# Shaping a minibinder against the toxin ParE1/3/4

The target is the toxin ParE1/3/4: MTRLTVSAEAQVDLDGIAEYIARDNLAAAEQFVDKLAGMFDRLCEGPGIGSPRDDLMPGLRGRAFGSYIIYYLARHEVLEIVRVIHGARDQAKIFGALPNPSD

The starting design is a 79-residue minibinder: SPSEELQELLERLYERAGEDPDLARLVRGLARGRWGNPPFARIYIRLLRVAAEQTEDEEVRELLEEAIEALERILEERQ

Folding the sequences together gives this model.
Amino acid sequence: MTRLTVSAEAQVDLDGIAEYIARDNLAAAEQFVDKLAGMFDRLCEGPGIGSPRDDLMPGLRGRAFGSYIIYYLARHEVLEIVRVIHGARDQAKIFGALPNPSD
Amino acid sequence: SPSEELQELLERLYERAGEDPDLARLVRGLARGRWGNPPFARIYIRLLRVAAEQTEDEEVRELLEEAIEALERILEERQ
Repeated sequence: MTRLTVSAEAQVDLDGIAEYIARDNLAAAEQFVDKLAGMFDRLCEGPGIGSPRDDLMPGLRGRAFGSYIIYYLARHEVLEIVRVIHGARDQAKIFGALPNPSD
Repeated sequence: SPSEELQELLERLYERAGEDPDLARLVRGLARGRWGNPPFARIYIRLLRVAAEQTEDEEVRELLEEAIEALERILEERQ
């Protein structure tokens, strides 16, 4: 059974997205959360449904989810949600603030 | 227990949500138990707070605030 973990940065991402939607439309925010939970289940069952993004971080995968991209790492029996970022943001800049990927 | 308290509050909220589609949706989501996974309890607390700020029904607001407290206790027990 693959175990789901969520990074501190991803939790902050999700909190902010949910609040942003809820301030405008509470029903839409709940729908986002429900669909997101379902997508996390799918990723745990089949981590290969996302695309490789080694250009951003070694081993990283990304899966489109509405206007967002779910970034995750799939390890032995663990799926880690690394970030959830709006697709219009500069992904390389966001991941460039992390430790050097060649190390 | 906080989980039993939350379930009772959801039943009372559902009975009052008949004409409020946003509240009905939120209560259904909570009833499905999605908040049991790590990121979602905090998110549902935020959604409940927004609902409590927006409602004009004082009894609904009180129930929502009680649901928030129940969820907060559940989170504290899991830390």

The site is a largely helical face of the target. Its nonpolar residues include Val6, Leu14, Ala18, Ala22, Val33 and Leu36, and around them lie the charged Asp15, Glu19, Arg23, Glu30 and Asp34. The binder meets this face with helix 3, helix 2 and the loop between them.

All structures and binding effects here are computed predictions, not measurements. Each step is compared with the parent sequence, the best design up to that point.

## Helices 2 and 3 around target Glu30

Grafting Leu47Met/Val50Gln onto the parent sequence is predicted to loosen its grip greatly. In the parent, these helix 3 positions make nonpolar contacts, Leu47 with target Ala29 and Glu30, and Val50 with target Ala22 and Arg23. The variant has no reliable bound model. Longer, more flexible side chains may fit poorly here, but neither mutation can be singled out.

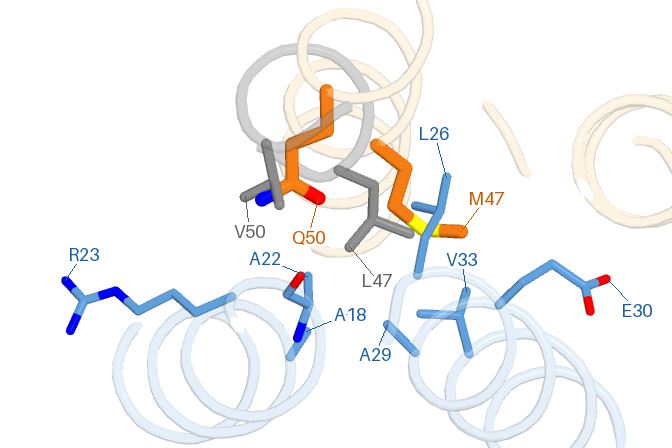
Leu47Met/Val50Gln near target Ala22, Arg23, Ala29 and Glu30, with old side chains gray, new ones orange and target residues blue. Dashes in these pictures mark polar contacts in a single prediction; only those that persist from model to model count as bonds in the text.

The short version for Gly29Asn is likely no change in binding. Gly29, on binder helix 2, only grazes target Glu30, and asparagine finds no lasting partner. Nearby, binder Leu26 gains contact with Glu30 while binder Tyr44 loses its hydrogen bond to it, changes that may offset each other.

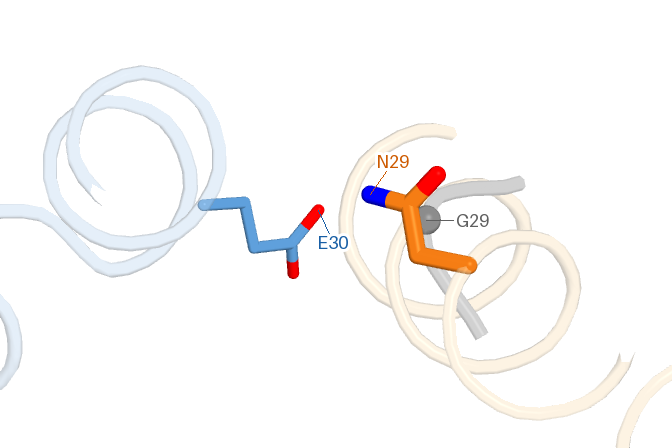
Gly29Asn beside target Glu30.

Swapping in Tyr44Arg is expected to make a weaker binder. The helix 3 tyrosine hydrogen-bonds to target Glu30 and rests against both Glu30 and Val33. Arginine forms salt bridges with target Glu30 and Asp34 but gives up that packing. Exposed ion pairs compete with water, so they may not repay the loss of a well-seated ring.

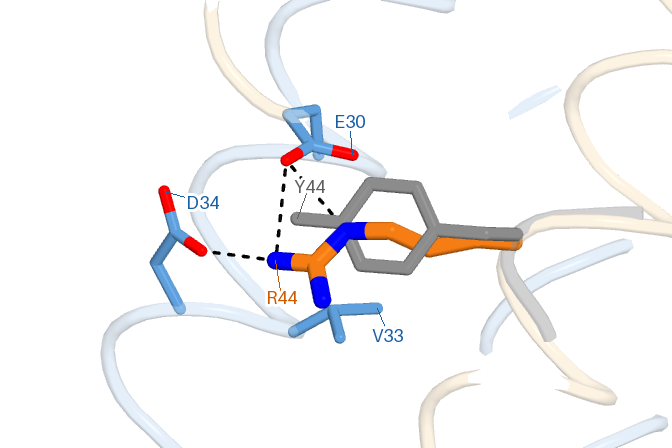
Tyr44Arg with target Glu30, Val33 and Asp34.

Gly29Ala is probably neutral for predicted binding. The added methyl group reaches target Glu30, but the contact seems too small to matter. The binder keeps glycine, and the parent is still the starting design.

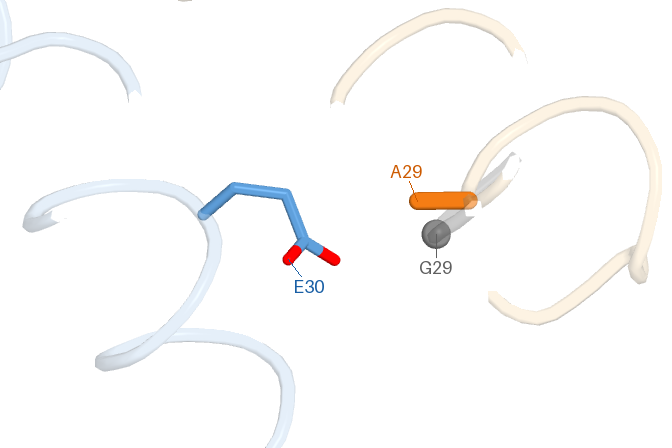
Gly29Ala beside target Glu30.

## The loop and the two ends of helix 3

For Arg34Leu/Ala51Thr, we would expect far weaker binding than the parent's. Binder Arg34, in the loop, forms salt bridges with target Asp34 and Asp41 and leans on Ala37, while binder Ala51 lies just within reach of target Leu26. The variant cannot be placed on the target with confidence. Lost charge pairing could be responsible, as could a branched threonine that is less suited to helix 3.

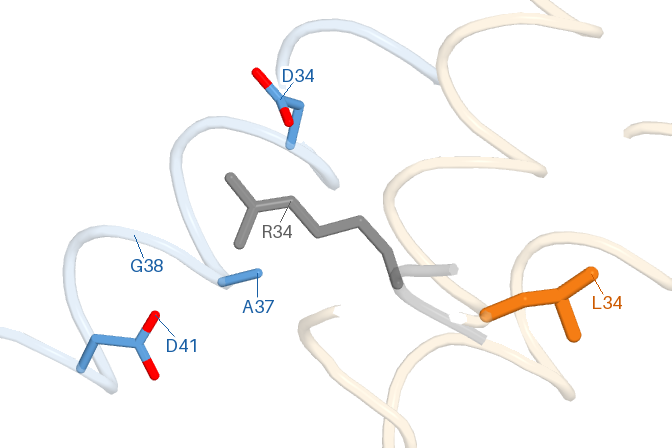
Arg34Leu, laid onto the earlier design's pose, near target Asp34, Ala37 and Asp41.

Introducing Glu53Trp probably loosens the predicted grip, although the result is uncertain. Glu53, late in helix 3, forms a salt bridge with target Arg23. Tryptophan makes no consistent contact in its place, and binder Val50 also loses touch with Arg23. A large ring seems to have little to rest on at this edge.

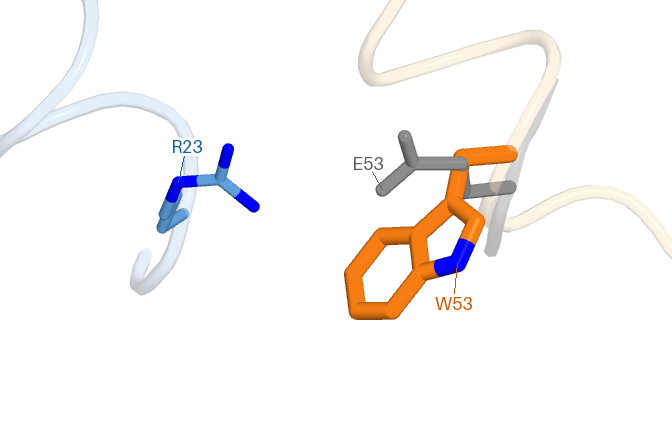
Glu53Trp beside target Arg23.

Asp22Trp/Phe40Trp, in short, is predicted to bind worse. On helix 2, Trp22 adds target Ala27 to the contact that aspartate makes with target Leu26. On helix 3, Trp40 meets the same target residues as phenylalanine: Val33, Leu36, Ala37 and Phe40. Binder Leu47, however, loses target Ala29. The extra bulk may disturb the seating of the helices, though either tryptophan could be the cause.

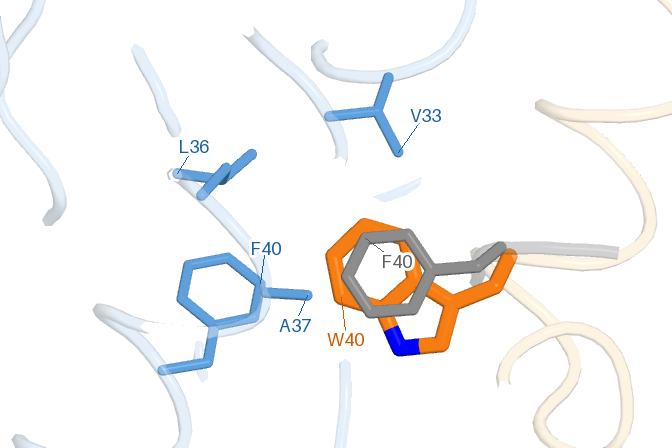
Phe40Trp among target Val33, Leu36, Ala37 and Phe40.

Swapping in Leu26Val/Val50Glu leaves a weaker binder in the prediction. Valine on helix 2 settles against target Leu26, which the original leucine only brushes. Glu50 keeps contact with target Ala22 and Arg23 and also reaches Leu26, but binder Glu53 loses its salt bridge to Arg23. A carboxylate beside nonpolar groups may be costly to strip of water. The starting design remains the parent.

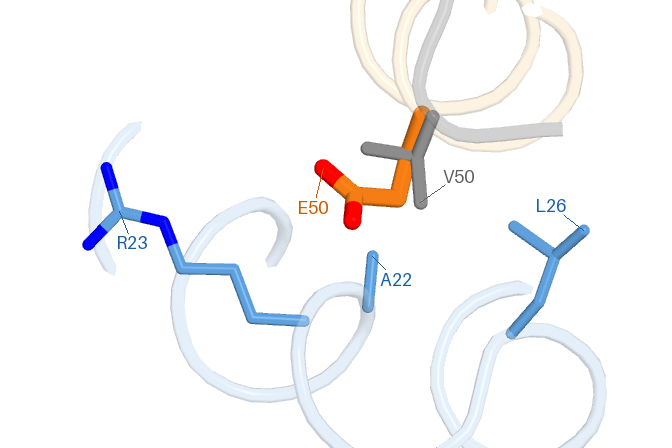
Val50Glu with target Ala22, Arg23 and Leu26.

## The start of helix 3 and the helix 2 flank

Arg42Tyr is predicted to be a better binder, and becomes the parent sequence. Arginine lies against target Gln11 and forms a salt bridge with Asp15, whereas tyrosine keeps only the Gln11 contact. Elsewhere, binder Asp22 gains target Ala27 and binder Ile43 loses target Val33. The contacts alone do not explain the improvement, though a rigid ring may cover Gln11 at less cost than a flexible, charged chain.

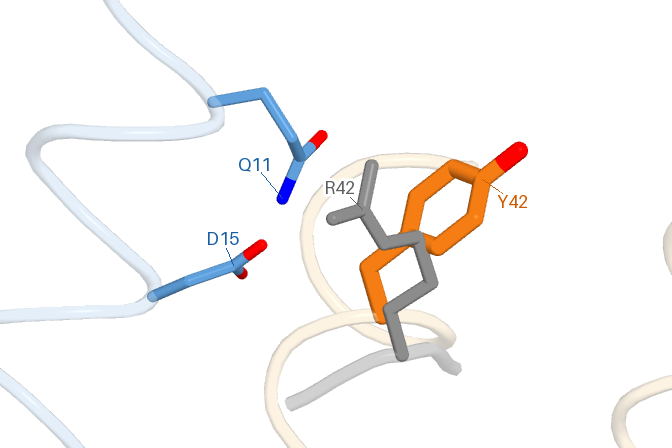
Arg42Tyr with target Gln11 and Asp15.

For Leu26Val alone, we would expect binding on par with the new parent's. Valine retains contact with target Leu26 and adds Glu30, while binder Gln54 loses a hydrogen bond to the backbone of target Arg23. This tolerance suggests that Val50Glu caused the earlier loss, although the parent has since changed.

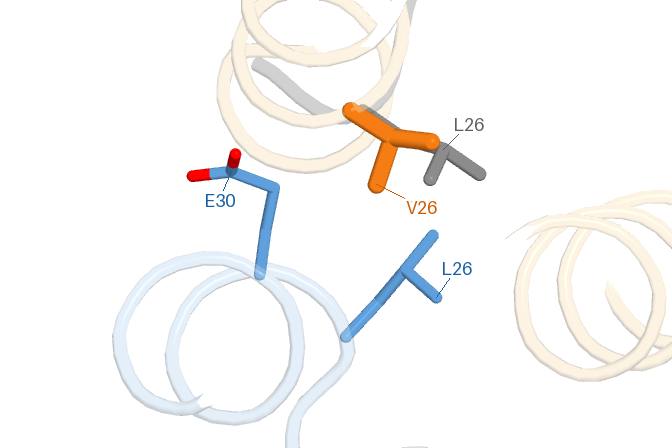
Leu26Val with target Leu26 and Glu30.

Grafting on Arg25Ala leaves the modelled grip essentially unchanged. The helix 2 arginine touches target Ala27, Glu30 and Gln31 and forms a salt bridge with Glu30. Alanine keeps only the Ala27 contact, so the long side chain appears to contribute little overall. Neither this mutation nor Leu26Val is retained.

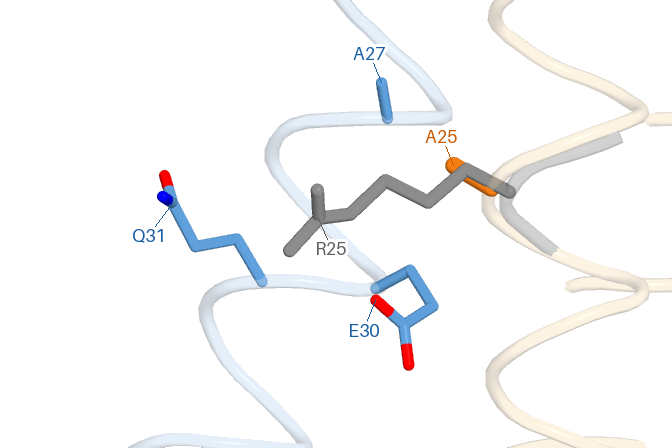
Arg25Ala near target Ala27, Glu30 and Gln31.

The verdict on Pro39Val is better predicted binding, and it joins Tyr42 in the parent. At the start of helix 3, both proline and valine touch target Val6 and make a backbone hydrogen bond to Gln11. The unchanged contacts do not account for the gain. Valine may fit this nonpolar corner more closely, or free the backbone from the constraint of proline's ring.

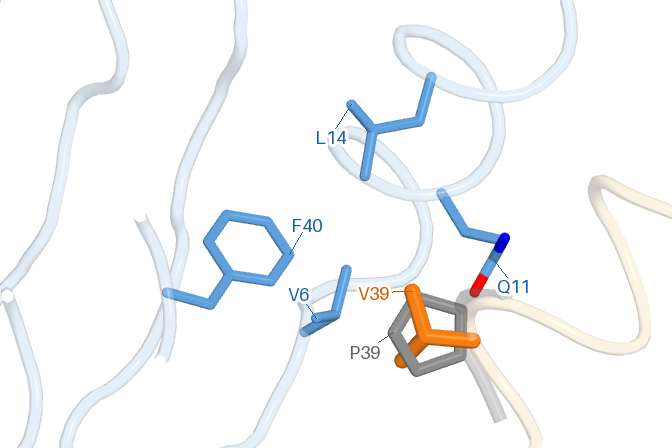
Pro39Val near target Val6, Gln11, Leu14 and Phe40.

## The middle of helix 3 and the surrounding rim

Swapping in Asp22Asn/Glu53Arg should leave about the same predicted affinity. Asp22 rests on target Leu26 and Ala27, whereas asparagine only skims these and Asn25. Reversing the charge at binder position 53 moves its salt bridge from target Arg23 to Glu19. With both charges nearby on the target, one pairing may substitute for the other.

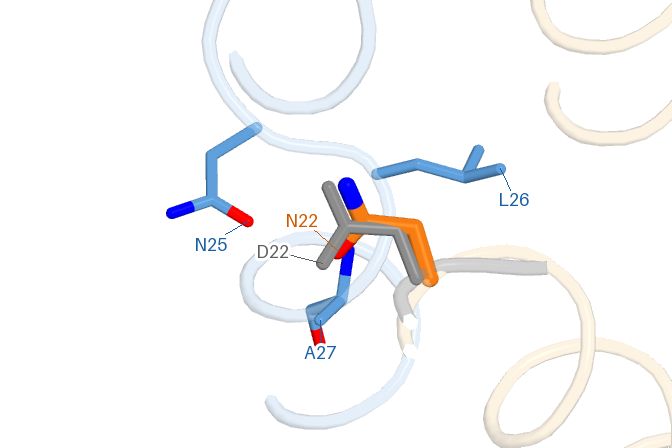
Asp22Asn near target Asn25, Leu26 and Ala27.

Ile43Met/Leu47Ile is predicted to improve binding, and the pair is carried forward. In the current parent, Ile43 touches target Leu14, but methionine extends to Ala18, Phe32, Val33 and Leu36 as well. One turn along the helix, Ile47 adds target Ala22 to leucine's contacts with Ala18 and Ala29. Fuller coverage of this nonpolar surface plausibly outweighs the loss of binder Arg25's salt bridge to target Glu30. The two mutations are not tested separately, so the credit belongs to the pair.

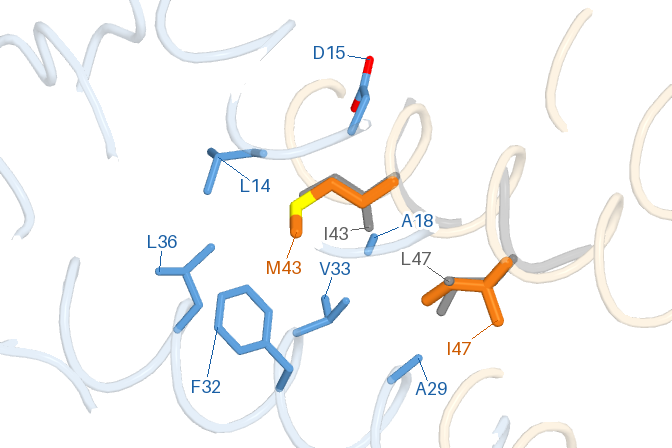
Ile43Met/Leu47Ile among target Leu14, Ala18, Ala29, Phe32, Val33 and Leu36.

For Asp22Glu/Arg46Val, we would expect binding similar to the parent's. Glu22 trades contact with target Ala27 for Asn25 and a hydrogen bond to the backbone of target Leu26. On helix 3, Val46 lies against target Asp15 and Glu19 without arginine's salt bridge to Glu19. That bridge may be dispensable, or the change at position 22 may compensate. The parent stays as it is.

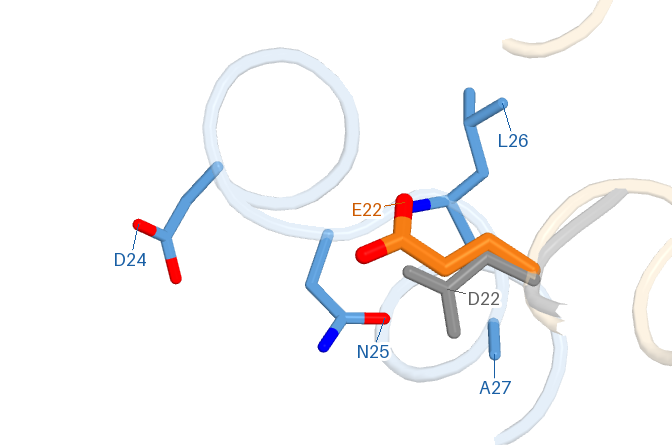
Asp22Glu near target Asp24, Asn25, Leu26 and Ala27.

Grafting Arg34Lys/Val50Tyr onto the parent loosens its predicted grip. Lysine keeps the loop's contact with target Ala37 but loses the salt bridge to Asp34. Val50 now touches target Glu19, Ala22, Arg23 and Leu26, while the larger tyrosine meets only Ala22 and Arg23. Binder Tyr44 also loses its hydrogen bond to target Glu30, and binder Glu53 its bridge to Arg23. Either mutation could be responsible, and neither is kept.

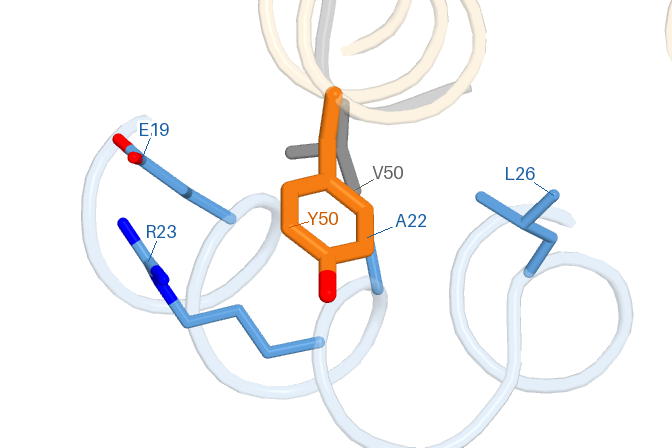
Val50Tyr with target Glu19, Ala22, Arg23 and Leu26.

## The whole interface

The best design carries Pro39Val/Arg42Tyr/Ile43Met/Leu47Ile, all on helix 3. It has a confidently modelled interface and is predicted to bind far better than the starting design.

Its sequence is: SPSEELQELLERLYERAGEDPDLARLVRGLARGRWGNPVFAYMYIRILRVAAEQTEDEEVRELLEEAIEALERILEERQ

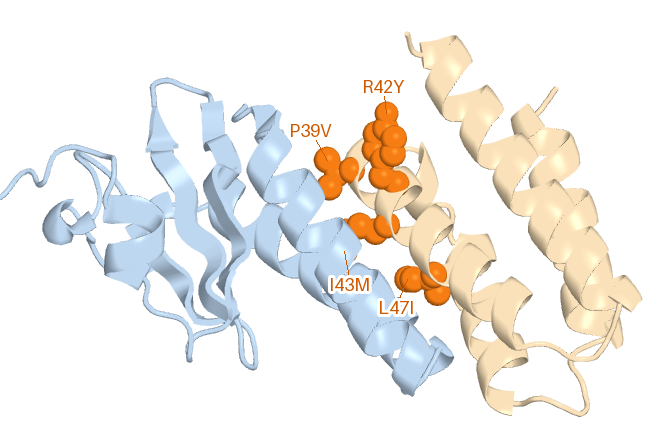
The final complex, with the target pale blue, the binder pale orange and the side chains that differ from the start as orange spheres.

The predictions favor a binder whose helix 3 covers the target's nonpolar surface with closely fitting side chains. Binder Val39 meets target Val6, binder Phe40 sits by target Val33 and Leu36, and the Met43/Ile47 pair spans the target from Leu14 and Phe32 to Ala22. Tyrosine is preferred to arginine at binder positions 42 and 44, beside target Gln11 and Glu30.

A compact valine at binder position 50 and arginine at 34, paired with target Asp34, are worth keeping. Every variant replacing either is predicted to bind worse, although each also carries a second mutation. Binder positions 25, 26 and 29 appear more tolerant, and position 53 seems to accept either charge when a partner is within reach.

The predictions argue against tryptophan at positions 22 and 40 together, and probably at 53. They also discourage trading a well-packed ring for extra salt bridges.